The starting design is a 64-residue helical minibinder that lies across the β-strands and neighboring loops of proteasome assembly chaperone 3 from Agaricomycetes.

Target: MLPSAQISREIDGAQTEVLLQAFADRILVLVSQIGKVGNLIQATIPATTPLDPPPPPDPSEPNLTPLPVPPPAIQLTPLLGHGPSENMQTLHALYASQIATLVWIAEAEEALEAERRGVVVGLALRKSEATTGSTLSEHERRVFHGVMEIVRELLQRK

Starting binder: KKKKIKKIKKKLNKKQKKIADKIIKYFKKAEDNSEAFIKFLIYLQAFLKTVDLKIVRELFEALQ

Predicted structure:
């Protein structure tokens, strides 16, 4: 049985809820800190794209579990809604890419012939301090990694 | 199953109940139909604009 799993957790002071729901040809992941999800992005990847293992742990961050690098071949398609700002659009793209990569790695581990289902990521992230360019704040970074921990835990459920 | 869905619907206003009924319909169809999945997402997004994810979670759990 693989239909639905959810975890609610406080990450760096922000109450965060993650829901995973599987379908035959899609996987839905919803991430909410503000209760109402307004942006849905589909991530797809060619079935032949290799998935790299996570990098070794950063010695300066020994307690942080490394994340696999999202392949550059990922295609992100906005399905419904839109991000409110350029910075938020970039952050949402990072979430969608990373969540999808975790999903696809977990699928490959379960079955050698696993299809790479499209991953629909819905996001309602709390606004934080404005950041310049592509750099995340410390809070944003901790939330990002905390969400990916929840996603890993959800994927370990069968 | 019916009990859980009924309990969830008591928390919803009339407009939200109508959307939830559409979600339920297309959730069941979406398991093996890509077109139904797109319709499910349309109604889910409408629902998510008016309810917290907690209610969505309860609904999905009840539909398992």
């Amino acid at each position: 049985m693989l239909p639905s799993a959810q975890i609610s957790r406080e990450i760096d002071g922000a109450q965060t809820e993650v829901l995973l729901q599987a379908f035959a040809d899609r996987i839905l992941v919803l991430v909410s800190q503000i209760g109402k999800v307004g942006n849905l992005i589909q991530a797809t990847i060619p079935a032949t794209t290799p998935l790299d293992p996570p990098p070794p742990p950063d010695p300066s961050e020994p307690n942080l579990t490394p994340l696999p690098v999202p392949p550059p071949a990922i295609q992100l398609t906005p399905l419904l809604g839109h991000g409110p700002s350029e910075n938020m659009q970039t952050l949402h793209a990072l979430y969608a890419s990373q969540i999808a990569t975790l999903v696809w790695i977990a699928e490959a581990e379960e079955a050698l012939e696993a299809e790479r289902r499209g991953v629909v990521v819905g996001l309602a992230l709390r606004k934080s301090e404005a950041t310049t360019g592509s750099t995340l704040s410390e809070h944003e970074r901790r939330v990002f990694h905390g969400v990916m921990e929840i996603v890993r835990e959800l994927l370990q459920r069968k | 199953k019916k009990k859980k869905i009924k309990k969830i619907k008591k928390k919803l206003n009339k407009k939200q109940k109508k959307i939830a009924d559409k979600i339920i319909k297309y959730f069941k169809k979406a398991e093996d139909n890509s077109e139904a999945f797109i319709k499910f997402l349309i109604y889910l997004q409408a629902f998510l604009k008016t309810v917290d994810l907690k209610i969505v979670r309860e609904l999905f759990e009840a539909l398992q």

All structures and binding effects here are computed, not measured. The binder's Phe27, Ala30, Phe37 and Phe40 gather around target Phe23. Its third helix runs on toward target Val37, Leu40 and Leu80, while its fourth sets Phe60 against target Leu19, Gln21 and Leu28. Each variant is built on the baseline, meaning the best design so far, and compared with it.

The first variant has leucine in place of Glu31, whose backbone hydrogen-bonds to target Ala24, and asparagine in place of Gln64, which touches target Pro3 and Ser4 and bonds to Gln21. It is predicted to leave the binder better able to bind, and becomes the baseline. Leu31 keeps the backbone bond and adds contact with target Phe23, while Asn64 bonds to both Ser4 and Gln21. Either the nonpolar cover or the extra bond could help.

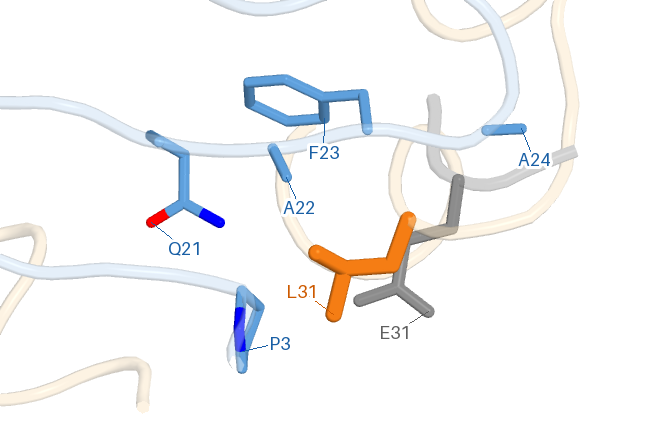
Leucine in place of Glu31 near target Phe23 and Ala24, with the old side chain gray, the new one orange and target residues blue. Each close-up shows one of several predicted models, with close polar atoms joined by dashes; the discussion ignores those that don't recur across predictions.

Next come proline in place of Ser34, which hydrogen-bonds to target Asp25, and methionine in place of Leu53, which meets target Glu17, Leu30 and Ser32. This variant is predicted to bind more favorably, so both swaps stay. Pro34 rests against target Ala24 and Asp25, and Met53 reaches target Val37. Proline may steady the start of its helix, and flexible methionine may fit the sheet better.

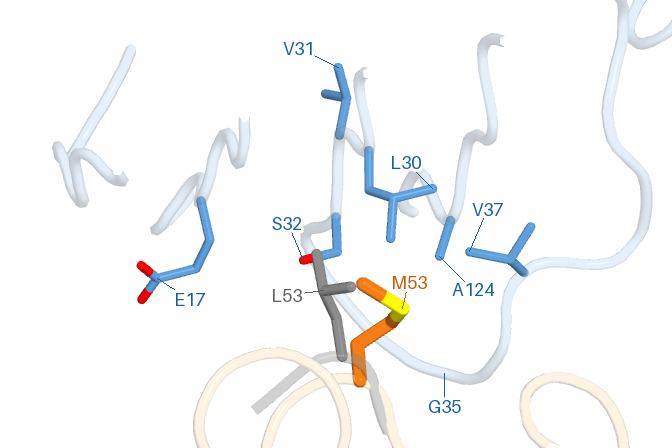
Methionine in place of Leu53, with target Leu30, Ser32 and Val37.

Leucine in place of Ala30 alters a contact with target Phe23 and Ala24, and isoleucine in place of Leu41 alters one with target Leu40. Together they appear to strongly disfavor predicted binding, and are dropped. No reliable bound arrangement emerges, so contacts cannot explain it, though leucine may crowd a space suited to alanine.

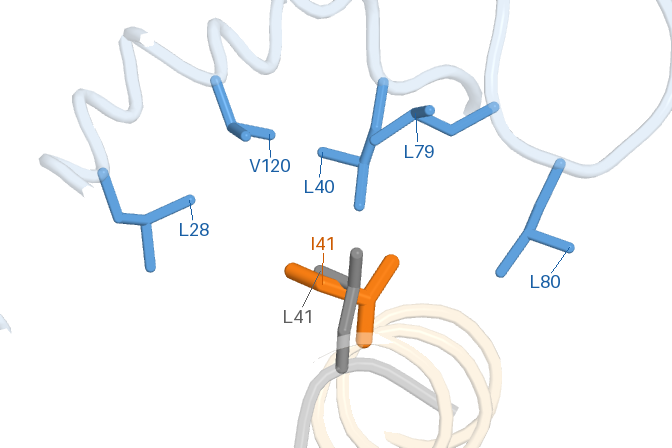
Isoleucine in place of Leu41, with target Leu40, Leu79 and Val120.

Now take tryptophan in place of Phe40, which touches target Phe23, and methionine in place of Arg57, which contacts target Gln6 and Ser32 and forms a salt bridge with Glu17. With both present, the binder's hold is expected to tighten, and they join the baseline. Trp40 stays on Phe23, and Met57 retains Gln6 and Glu17 without the charge pairing. A broader ring or a less polar side chain over the sheet may improve packing.

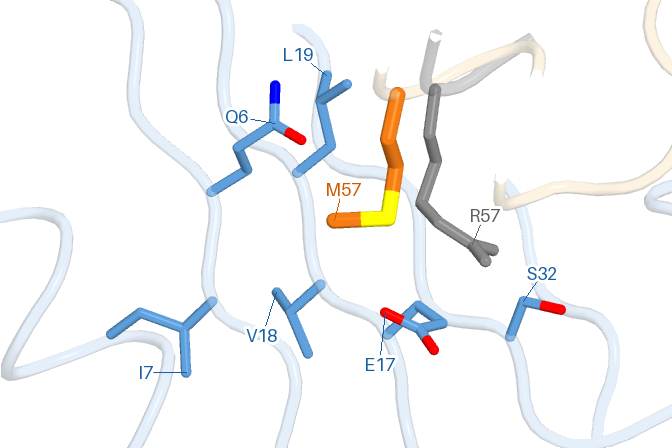
Methionine in place of Arg57, with target Gln6 and Glu17.

The following variant puts arginine in place of Phe37, which sits against target Phe23, Arg26 and Val120, and leucine in place of Asn64, the partner of target Ser4 and Gln21. The binder is predicted to be far less able to bind, so the baseline stands. The complex is too uncertain to read. Plausibly, a positive charge suits neither the nonpolar patch nor Arg26, and leucine cannot replace asparagine's hydrogen bonds.

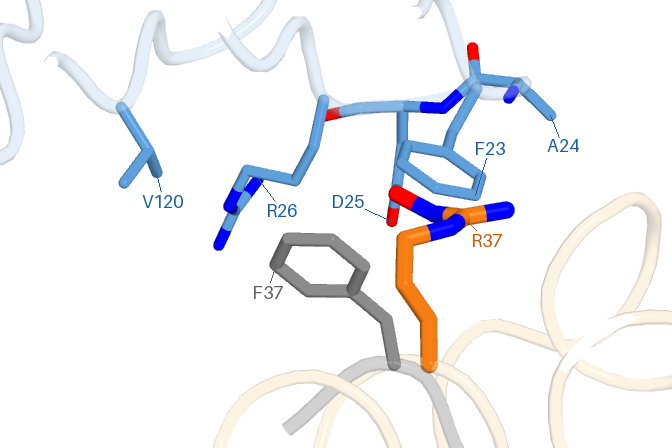
Arginine in place of Phe37, with target Phe23, Arg26 and Val120.

Tyrosine in place of Gln45, which touches target Leu40 and bonds to the Leu80 backbone, comes with arginine in place of Glu61, which only grazes target Gln6. The variant is computed to bind less favorably and is set aside. Tyr45 bonds to the target's Gly38 backbone and Arg61 pairs with target Glu17. Meanwhile binder Ile42, Leu48 and Lys49 lose contacts, which may outweigh those gains.

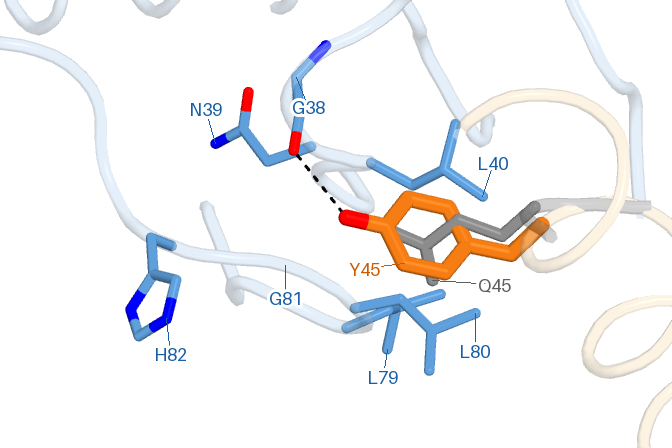
Tyrosine in place of Gln45, with target Gly38, Leu40 and Leu80.

Another variant has valine in place of Leu31, which contacts target Phe23 and Ala24, and tyrosine in place of Asn64, bonded to target Ser4 and Gln21. In the prediction, the pair appears to disfavor binding sharply, and neither is kept. The binder has no dependable placement to inspect. Valine's weaker helix preference and tyrosine's bulk are both possible causes.

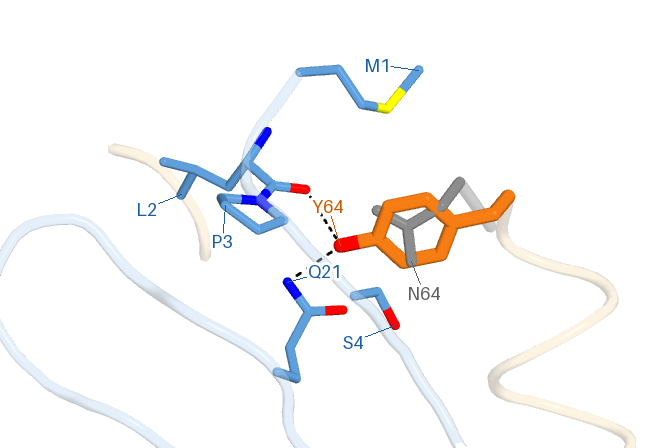
Tyrosine in place of Asn64, with target Ser4 and Gln21.

Consider tyrosine in place of Lys54, which forms a salt bridge with target Glu17, and tyrosine in place of Phe60, which covers target Leu19, Gln21 and Leu28. With these present, the modelled hold loosens greatly, leaving the baseline unchanged. Tyr54 hardly reaches Glu17, and Tyr60 gains a bond to Gln21 but leaves Leu28. That bond probably cannot repay the lost salt bridge and nonpolar packing.

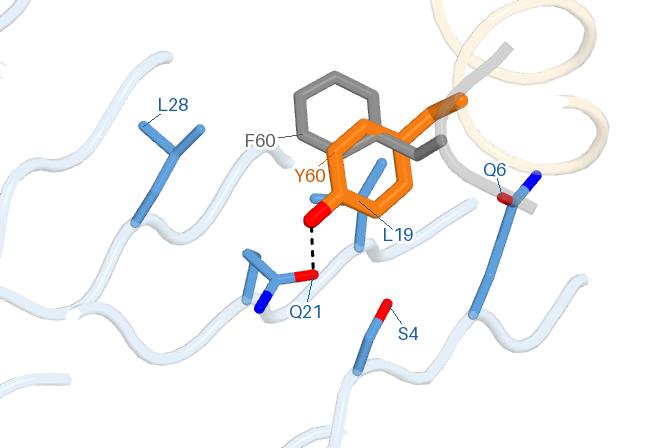
Tyrosine in place of Phe60, with target Leu19, Gln21 and Leu28.

On the third helix, isoleucine goes in place of Leu44, which touches target Leu28, and valine in place of Leu48, which touches target Leu30 and Val37. This is predicted to leave the binder much less able to bind, and is discarded. Ile44 has no consistent contact, while Val48 keeps only Val37, adding a backbone bond. These β-branched side chains seem to lack leucine's reach and may also weaken the helix.

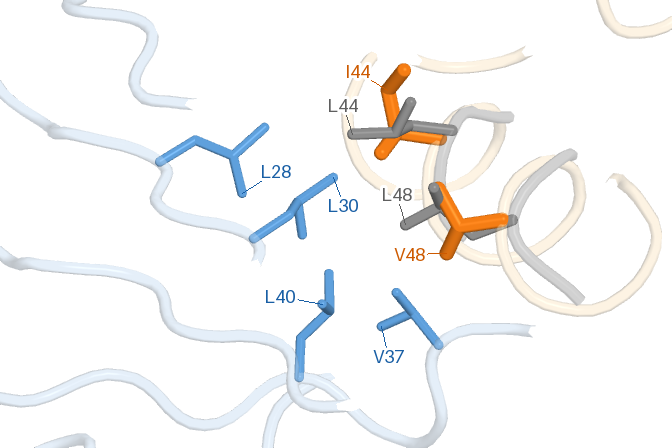
Isoleucine in place of Leu44 and valine in place of Leu48, with target Leu28, Leu30 and Val37.

Then come isoleucine in place of Phe27, which lies on target Gln21 and Phe23, and histidine in place of Phe60, over target Leu19, Gln21 and Leu28. The variant is predicted to bind less favorably than the baseline, so both phenylalanines stay. Ile27 retains only Phe23. His60 bonds to target Ser4, Gln6 and Gln21 but leaves Leu28, and binder Asn64 loses its Gln21 bond. Histidine may be competing for partners that were already satisfied.

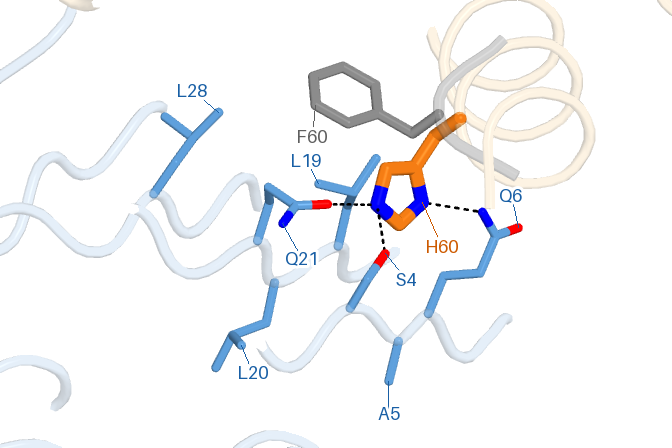
Histidine in place of Phe60, with target Ser4, Gln6 and Gln21.

Phenylalanine in place of Leu44, a neighbor of target Leu28, is paired with leucine in place of Asn64, which bonds to target Ser4 and Gln21. Together they appear to heavily disfavor computed binding, and are not retained. Phe44 touches target Leu28 and Leu30, but Leu64 merely brushes Gln21. The missing hydrogen bonds are a likely cost, although the larger ring could contribute.

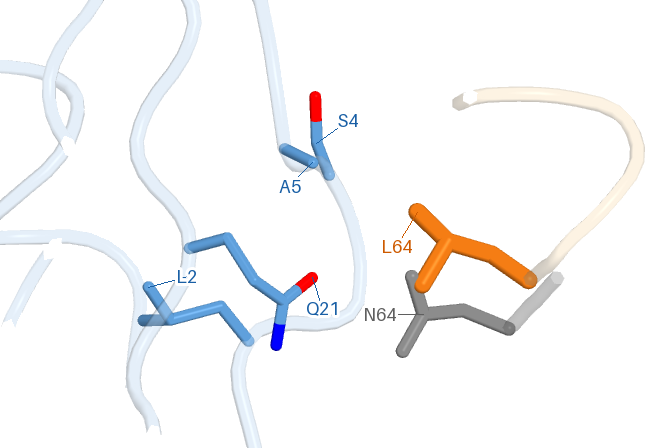
Leucine in place of Asn64, with target Ser4 and Gln21.

Glutamate in place of Leu31 and glutamine in place of Asn64 restore the starting residues where the baseline meets target Phe23 and Ala24, and Ser4 and Gln21, respectively. With both present, the hold is expected to loosen considerably, so the baseline stands. Gln64 still makes both hydrogen bonds, but Glu31 trades Phe23 for target Leu2, and binder Ala30 also loses Phe23. That suggests covering this ring matters, without isolating either swap.

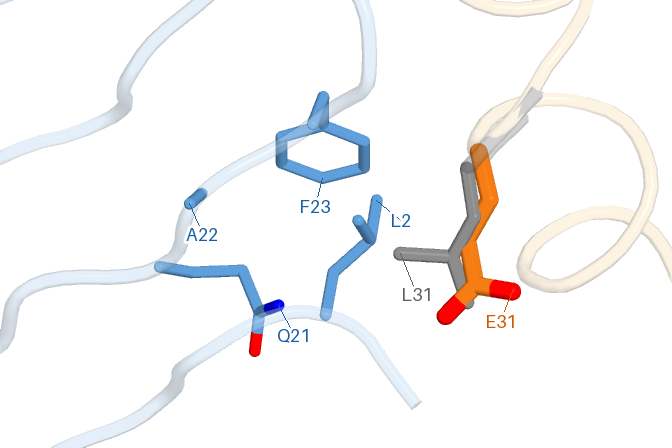
Glutamate in place of Leu31, with target Leu2 and Phe23.

Next is leucine in place of Gln45, which contacts target Leu40 and Leu80, with glutamine in place of Met57, which lies against target Gln6 and Glu17. The binder is predicted to be less able to bind, and neither swap stays. Leu45 adds contacts but gives up the bond to Leu80's backbone, while Gln57 hydrogen-bonds to Gln6 and Glu17. Those new bonds may gain little, since water serves the same groups well.

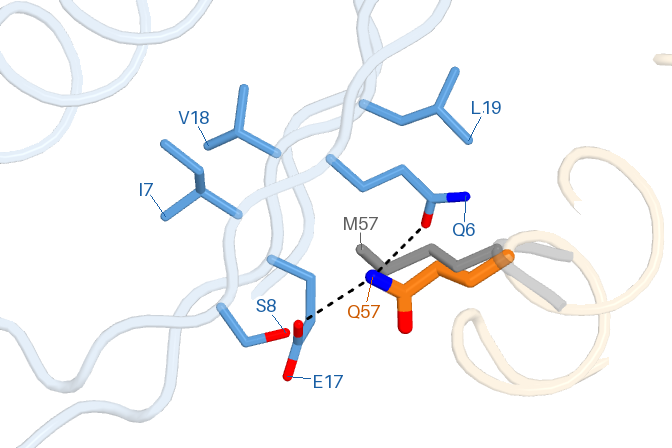
Glutamine in place of Met57, with target Gln6 and Glu17.

Serine in place of Leu31, beside target Phe23 and Ala24, accompanies isoleucine in place of Leu41, beside target Leu40. This variant is computed to bind far less favorably and is dropped. Ser31 keeps the backbone bond, but it and binder Ala30 lose Phe23, while Ile41 adds target Leu79. Uncovering Phe23 is again a plausible cause, though both variants containing Ile41 fare badly, so it remains suspect too.

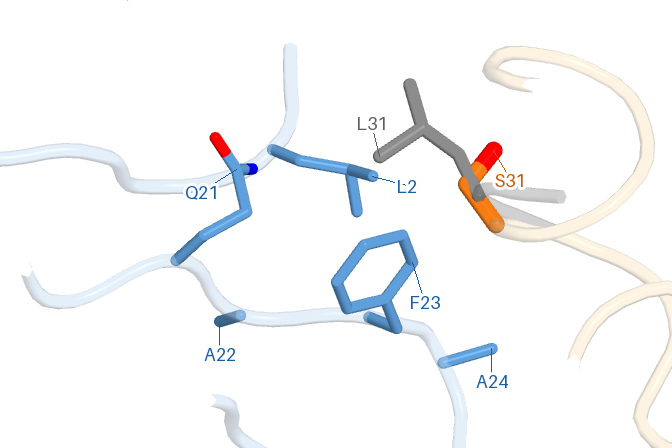
Serine in place of Leu31, with target Leu2, Phe23 and Ala24.

Lysine in place of Phe27, which rests on target Gln21 and Phe23, is combined with serine in place of Lys54, the salt-bridge partner of target Glu17. The pair appears to strongly disfavor modelled binding, and the baseline stays. Lys27 bonds to Gln21 but leaves Phe23, and Ser54 only skims target Ser32. Losing the aromatic contact, the charge pair or both could account for it.

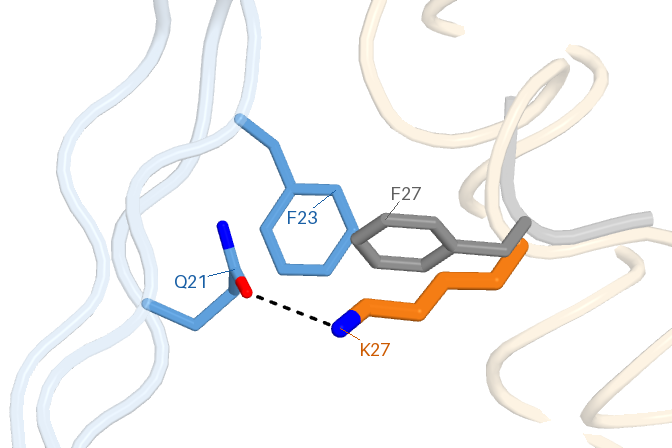
Lysine in place of Phe27, with target Gln21 and Phe23.

Tyrosine in place of Gln45, which contacts target Leu40 and Leu80, now comes with glutamine in place of Lys49, which touches target Gly38. Provided both are present, the hold is predicted to tighten, and they are kept. Tyr45 lies against Gly38, Leu40 and Leu80 and bonds to the Gly38 backbone, while Gln49 bonds to the backbone of target Val37. The same tyrosine fares worse alongside binder Arg61, so the accompanying swap seems to matter: Gln49 may help, Arg61 may hurt, or both.

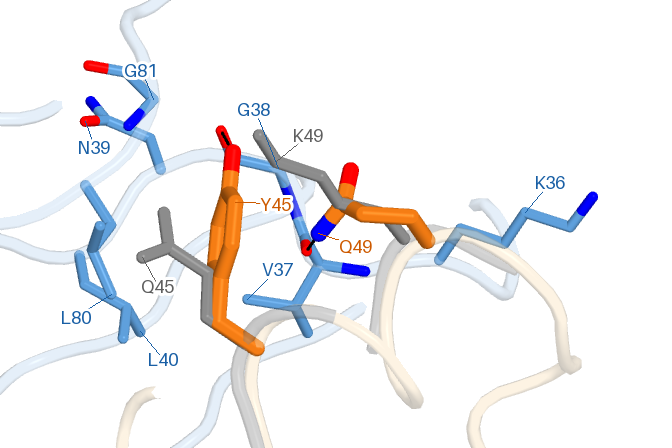
Tyrosine in place of Gln45 and glutamine in place of Lys49, with target Val37, Gly38, Leu40 and Leu80.

That variant is the best overall, with a confidently modelled interface and far better predicted binding than the start. It carries Leu31, Pro34, Trp40, Tyr45, Gln49, Met53, Met57 and Asn64.

Final binder: KKKKIKKIKKKLNKKQKKIADKIIKYFKKALDNPEAFIKWLIYLYAFLQTVDMKIVMELFEALN

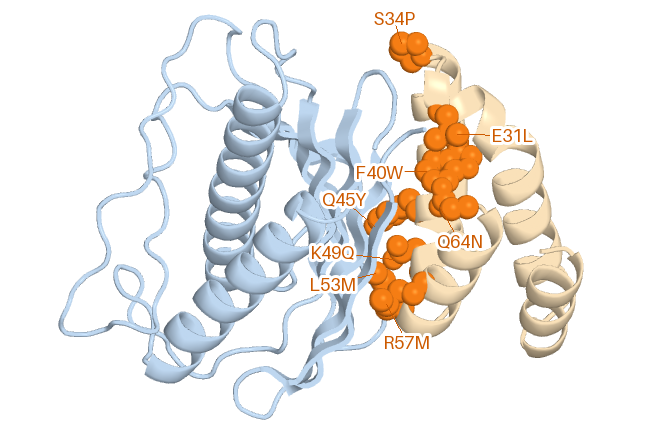
The final complex, with the target pale blue, the binder pale orange and side chains that differ from the start as orange spheres.

Since the swaps all come in pairs, advice on single positions is inference. The predictions chiefly favor a nonpolar enclosure for target Phe23: aromatics at binder positions 27, 37 and 40, leucine at 31 and a small alanine at 30, with proline at 34 beside the same loop. Across the sheet they favor leucines at 41, 44 and 48, methionines at 53 and 57, and phenylalanine at 60.

Around that core, the favored polar contacts are specific. Binder Asn64 bonds to target Ser4 and Gln21, binder Tyr45 and Gln49 engage the target backbone at Gly38 and Val37, and lysine is best left at binder position 54, near target Glu17. The predictions argue against charged or small polar residues around target Phe23, β-branched replacements for the interface leucines, bulky or nonpolar residues at 64, and extra hydrogen bonds that come at the expense of nonpolar packing.